Mutating a Minibinder Against an Immunity Protein 35 Domain

The target is an immunity protein 35 domain-containing protein from Hyphomicrobiales.

Target sequence: MDVHNAAEAETIFRTKFLSTLKHDFVVLETQEHDFGWVFLYTTRRYVETKDPSTLVPGSGPVVVLRNGDVVPLTTSAPPDMAIAAFEADWRKAQGR

Starting binder sequence: SVKERALRYFEQKLREAGFSDLEEIREIAEKLYEGAEEDIEEAKSEEEVYEILDSAFFQFVRIYSELRQ

All structures and binding outcomes here are predictions from computed models, not measurements.

The starting binder serves as the first reference. Changing its third helix by Asp54Tyr is predicted to weaken binding. Asp54 lies against Ser76 in a target loop, and the bulky ring may fit poorly there, but the mutant's position on the target is too uncertain to tell.

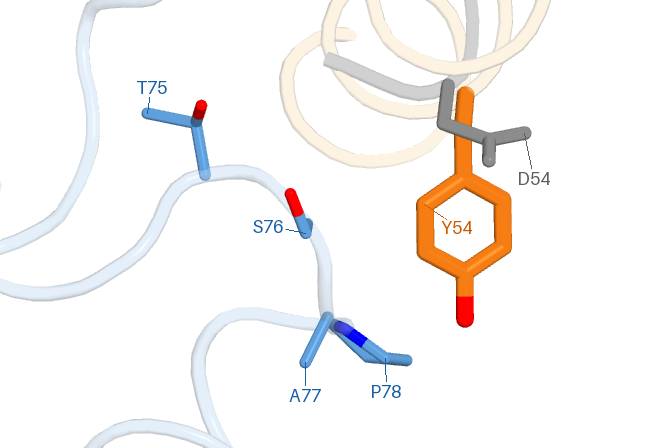
Asp54Tyr near target Thr75 to Pro78, with the old side chain in gray, the new one in orange and target residues in blue. The close-ups each come from a single predicted structure, whose polar contacts are dashed; some don't hold up in repeat predictions, and the text doesn't count them.

Ile63Leu, on the same helix, is predicted to strengthen binding and becomes the reference. Both side chains touch target Leu28, Thr42 and Tyr46, so the contacts do not explain the gain. Leucine branches farther from the backbone and may suit the helix or this largely nonpolar patch better.

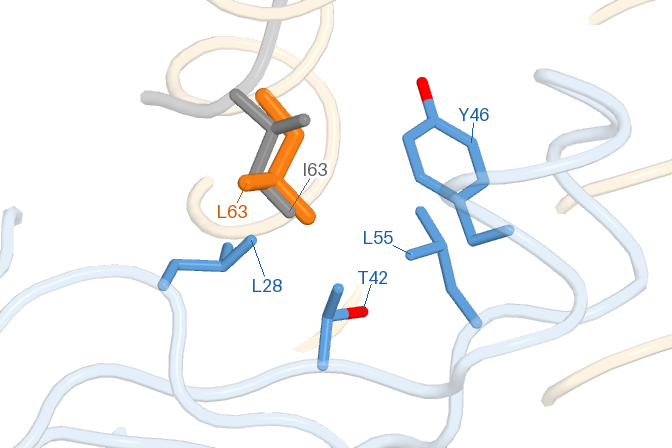
Ile63Leu with target Leu28, Thr42, Tyr46 and Leu55.

The double mutant Lys31Arg/Ala56Glu is predicted to weaken binding greatly. In the reference, Lys31 on the second helix forms a salt bridge with target Asp51 and lies along Pro52 and Ser53, while Ala56 on the third grazes target Pro57. A charge beside that proline could be costly, but the mutant cannot be placed reliably, and either change may be responsible.

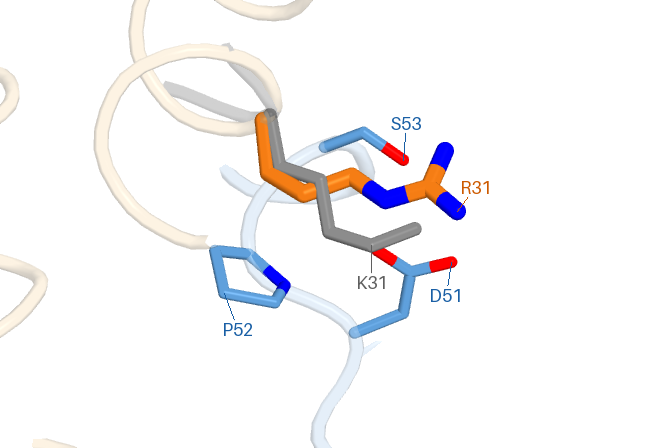
Lys31Arg near target Asp51, Pro52 and Ser53, with the mutant laid onto the earlier design's pose.

Combining Glu34Gln, Gln59Met and Leu63Val is predicted to weaken binding. Binder Glu34 rests on target Ser53, and binder Gln59 hydrogen-bonds to target Thr42 and the Val56 backbone. Methionine cannot replace those bonds, and valine has less reach than Leu63. Both explanations are tentative, since the model settles on no trustworthy arrangement.

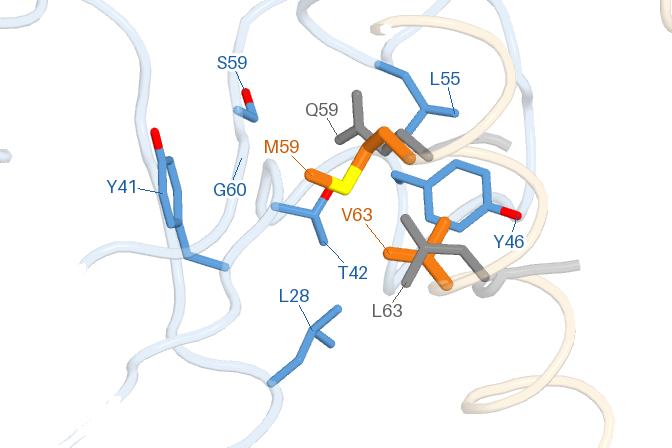
Leu63Val and Gln59Met with target residues including Leu28, Thr42, Tyr46 and Leu55.

With Leu32Val, Phe58Ala and Arg68Met together, the prediction is much weaker binding. In the reference, Leu32 touches target Pro52, Phe58 covers target Ser76 to Pro78, and Arg68 only brushes target Lys50. Two interface side chains shrink at once, but without a dependable pose the loss cannot be assigned.

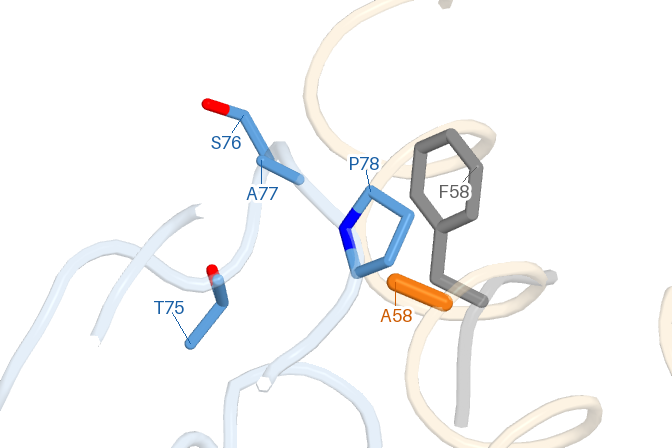
Phe58Ala beside target Thr75 to Pro78.

Ser55Asp and Ala56Met, neighbors on the third helix, are predicted to strengthen binding greatly. Asp55 keeps the serine's hydrogen bond to the target Gly58 backbone, adds one to Thr75 and touches Pro57. Met56 spreads over target Leu55, Val56 and Pro57, a loop that alanine hardly reached. Binder Asp39 also meets Pro57, although binder Gln59 and Phe60 lose contact with Leu55. The pair probably fits the loop better through both polar and nonpolar contacts, and both changes enter the reference.

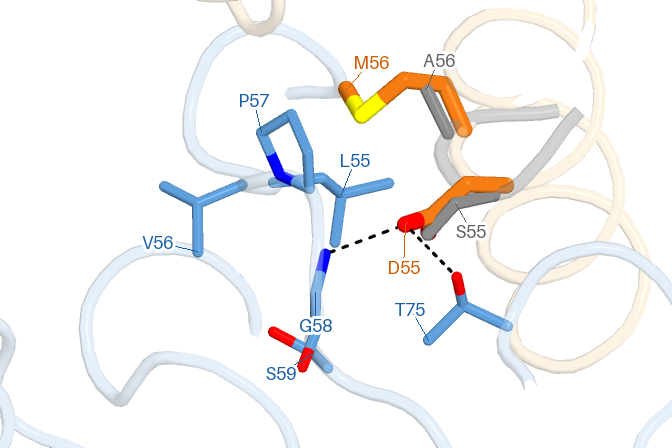
Ser55Asp and Ala56Met with target Leu55 to Ser59 and Thr75.

Arg62Phe, farther along that helix, is predicted to strengthen binding and is carried forward. The arginine forms a salt bridge with target Glu29 and touches Pro79. Phenylalanine gives up the bridge but contacts both Pro79 and Leu40, while binder Phe60 regains target Leu55 and binder Leu67 reaches target Val47. Covering nonpolar surface appears to be worth more here than pairing charges.

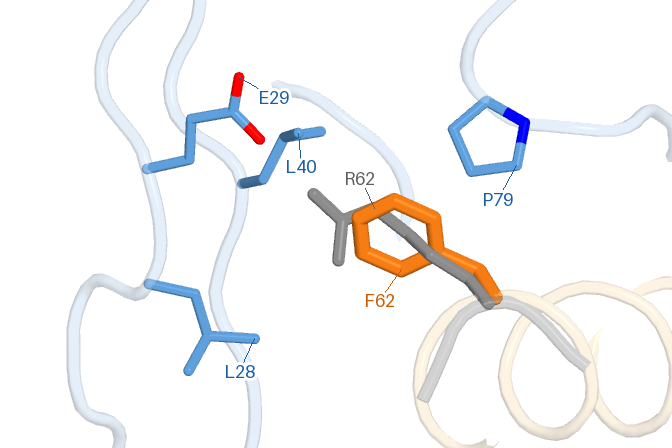
Arg62Phe with target Leu28, Glu29, Leu40 and Pro79.

The mutant Asp55Glu/Phe58Ile is predicted to weaken binding. Glutamate preserves the hydrogen bonds to target Gly58 and Thr75 but loses Pro57, and isoleucine keeps target Ser76 and Ala77 but loses Pro78. Looser packing may be the cause, though the two changes cannot be separated.

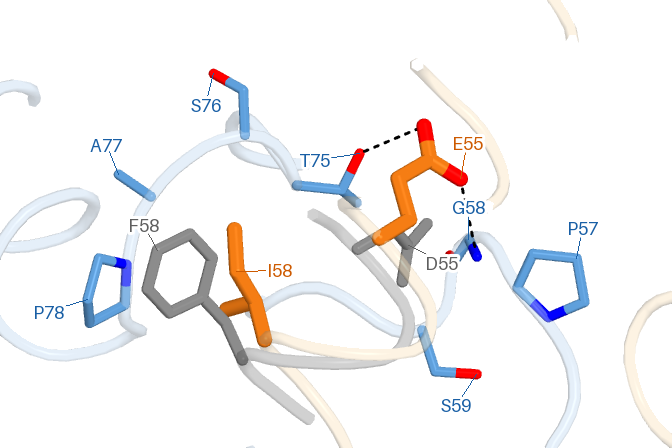
Asp55Glu and Phe58Ile with target Pro57 to Ser59 and Thr75 to Pro78.

Phe60Tyr, Glu66Arg and Leu67Asp, all on the third helix, are together predicted to strengthen binding. Tyr60 keeps the phenylalanine's contacts with target Pro52 and Leu55. Where Glu66 faced the like charge of target Glu29, Arg66 forms a salt bridge and also hydrogen-bonds to the Leu28 backbone. Asp67 trades leucine's packing on target Tyr46 and Val47 for a hydrogen bond to Tyr46 and a salt bridge with Lys50. Better charge matching is a plausible reason, and all three changes join the reference.

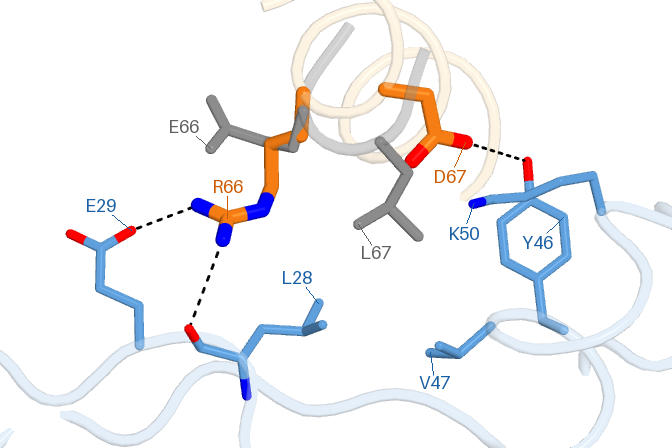
Leu67Asp and Glu66Arg with target Leu28, Glu29, Tyr46, Val47 and Lys50.

Pairing Glu51Asp with Asp55Tyr is predicted to weaken binding sharply. Binder position 51, early in the third helix, only skims the target near Ser76 with either side chain. Tyr55 lies across target Pro57 to Ser59 and Thr75 but makes neither of the aspartate's hydrogen bonds, and binder Leu32 loses target Pro52. Broader contact apparently does not replace the polar fit.

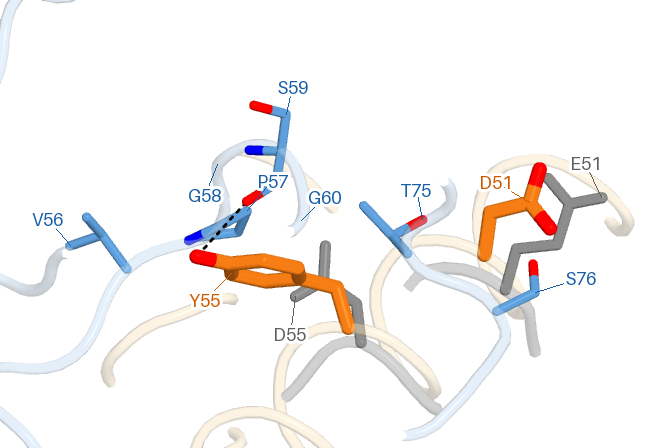
Asp55Tyr and Glu51Asp with target Val56 to Gly60, Thr75 and Ser76.

Arg15Ile with Phe58Tyr leaves predicted binding about the same, and neither is kept. Position 15, on the binder's first helix, has no consistent contact with the target. Tyr58 covers target Ser76 to Pro78 just as phenylalanine does.

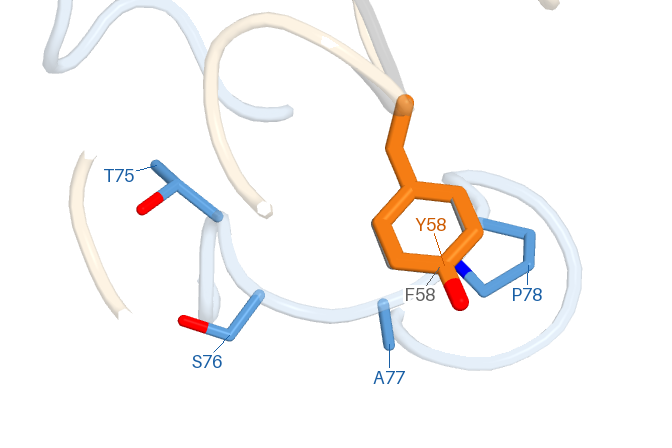
Phe58Tyr, from the mutant with Arg15Ile, beside target Thr75 to Pro78.

For Glu51Asp with Phe58Tyr, predicted binding is essentially unchanged, so the reference stands. Asp51 of the binder still only grazes target Ser76, and the ring keeps its partners. Because Glu51Asp is tolerated here, Asp55Tyr is the likely source of the earlier loss.

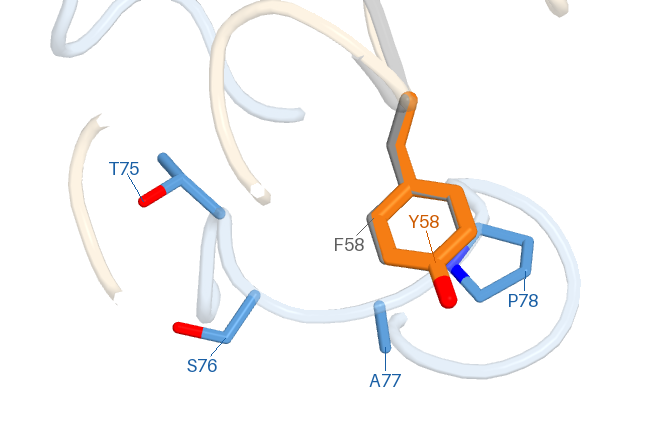
Phe58Tyr, from the mutant with Glu51Asp, beside target Thr75 to Pro78.

Gly35Ala and Glu51Asn are predicted to strengthen binding, and this mutant becomes the reference. On the second helix, Ala35 rests against target Ser53, which glycine only brushed, while Asn51 remains marginal. Binder Gln59 gains contact with target Ser59, but binder Ile52 loses target Pro57, Met56 loses Val56, and Asp55 loses its hydrogen bond to Thr75. The contacts give no clear explanation, although alanine may help by stabilizing the helix.

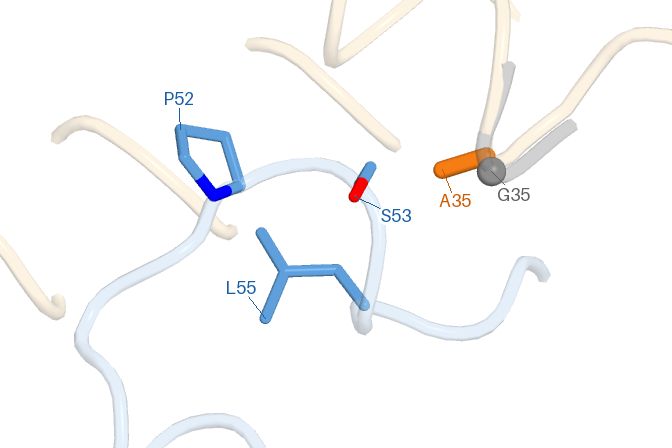
Gly35Ala with target Pro52, Ser53 and Leu55.

A large weakening of binding is predicted for Tyr60Gly/Arg66Lys. Glycine removes the ring that lay on target Pro52 and Leu55 and may also loosen the helix. Lysine keeps the salt bridge with target Glu29 but not the bond to the Leu28 backbone. Binder Leu32, Asp39 and Asp54 lose contacts too, suggesting a wider disturbance that new hydrogen bonds to target Thr75 and Tyr46 do not offset.

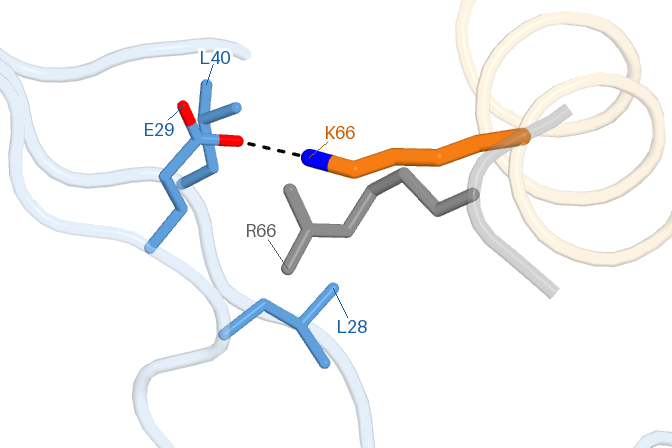
Arg66Lys with target Leu28, Glu29 and Leu40.

Glu34His, on the second helix, makes no appreciable difference to predicted binding and is not adopted. Histidine scarcely reaches target Ser53, on which the glutamate rests, so that contact seems to contribute little.

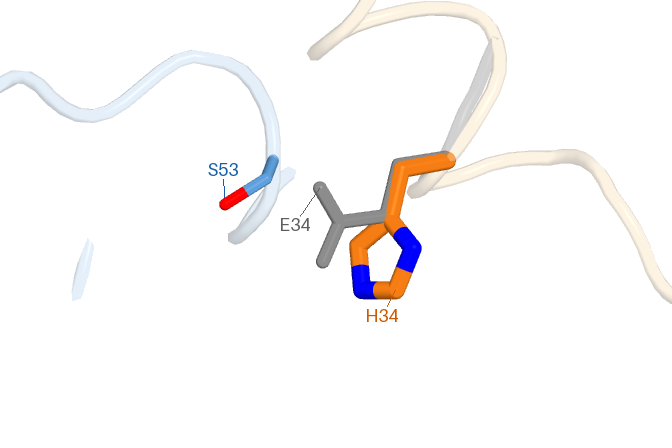
Glu34His beside target Ser53.

The triple mutant Lys31Arg/Leu32Met/Gln59Ser is predicted to weaken binding substantially. Arg31 retains the salt bridge with target Asp51, but Met32 makes only glancing contact with target Pro52. Serine at binder position 59 loses both the hydrogen bond to the target Val56 backbone and the contact with target Ser59. It is probably too short, though the other changes may share the cost.

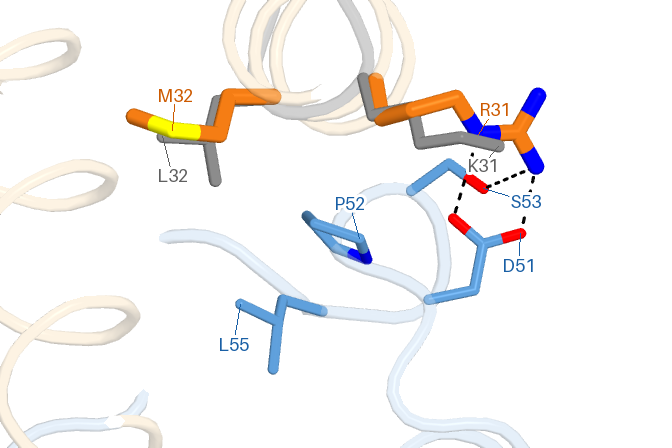
Lys31Arg and Leu32Met with target Asp51, Pro52, Ser53 and Leu55.

Together, Lys31Tyr and Gln59Phe are predicted to weaken binding greatly. Tyr31 still lies on target Pro52 and Ser53 but cannot form the salt bridge with Asp51. Phe59 touches target Thr42, Leu55 and Ser59 but cannot hydrogen-bond to Val56, and binder Leu32, Asp54 and Leu63 each lose a contact. The rings seem to be poor substitutes for the two polar interactions.

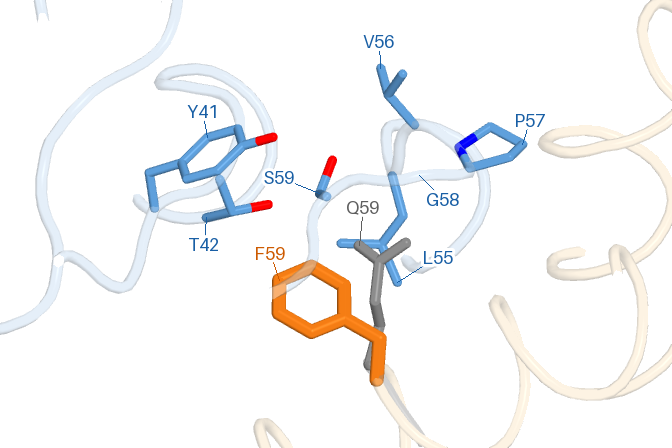
Gln59Phe with target Tyr41, Thr42 and Leu55 to Ser59.

Ala35Met, Ala36Leu and Gln59Leu give a prediction of far weaker binding. Met35 stays on target Ser53 and Leu36 gains firmer contact with target Pro57, yet binder Lys31 and Glu34 lose Ser53, and Leu32 loses Pro52. The larger side chains may push the second helix away. Leu59 also lacks the glutamine's bond to the target Val56 backbone.

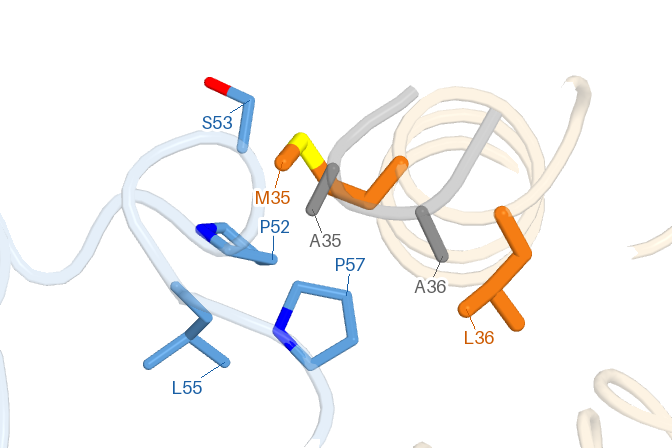
Ala35Met and Ala36Leu with target Pro52, Ser53, Leu55 and Pro57.

Phe58Asn is predicted to leave binding much as it is, and the reference is retained. Asparagine loses target Ser76 but still touches Ala77 and Pro78. An aromatic ring therefore seems unnecessary here, which cautions against blaming the earlier losses on Phe58Ala or Phe58Ile alone.

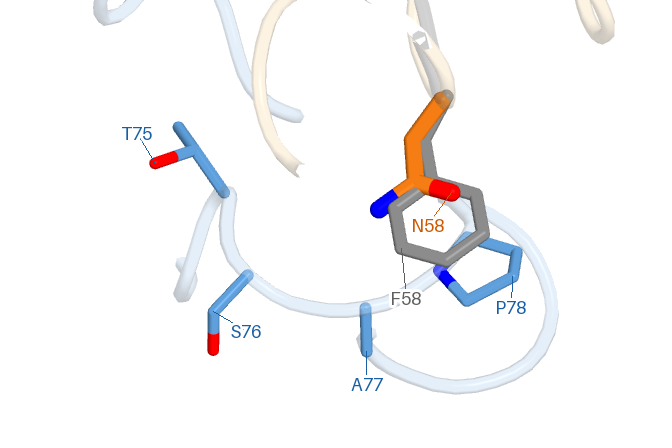
Phe58Asn beside target Thr75 to Pro78.

The best design is thus the reference carrying Gly35Ala, Glu51Asn, Ser55Asp, Ala56Met, Phe60Tyr, Arg62Phe, Ile63Leu, Glu66Arg and Leu67Asp. Its interface is modeled with confidence, and it is predicted to bind far more strongly than the starting binder.

Final binder sequence: SVKERALRYFEQKLREAGFSDLEEIREIAEKLYEAAEEDIEEAKSEEEVYNILDDMFFQYVFLYSRDRQ

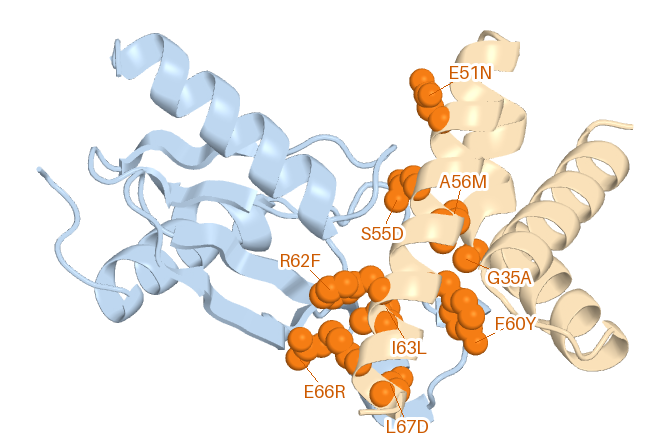
The final complex, with the target in pale blue, the binder in pale orange and side chains that differ from the start as orange spheres.

For this target, the predictions favor a binder whose third helix supplies most of the interface, supported by the second. Nonpolar surface is covered by Met56 on target Leu55 and Pro57, an aromatic residue at 60 on Pro52 and Leu55, Phe62 on Leu40 and Pro79, and Leu63 on Thr42, Tyr46 and Leu55. Binder Asp55 and Gln59 hydrogen-bond to the target loop backbone at Gly58 and Val56. Opposite charges pair binder Lys31 with target Asp51, Arg66 with Glu29, and Asp67 with Lys50. Only the preferences for Phe62 and Leu63 rest on single changes; the others are inferred from combinations.

Binder positions 34 and 58 tolerate some variation. The predictions disfavor tyrosine at 54 or 55 and, less certainly, glutamate at 56, glycine at 60, bulky residues at 35 and 36, and replacement of Lys31, Leu32 or Gln59.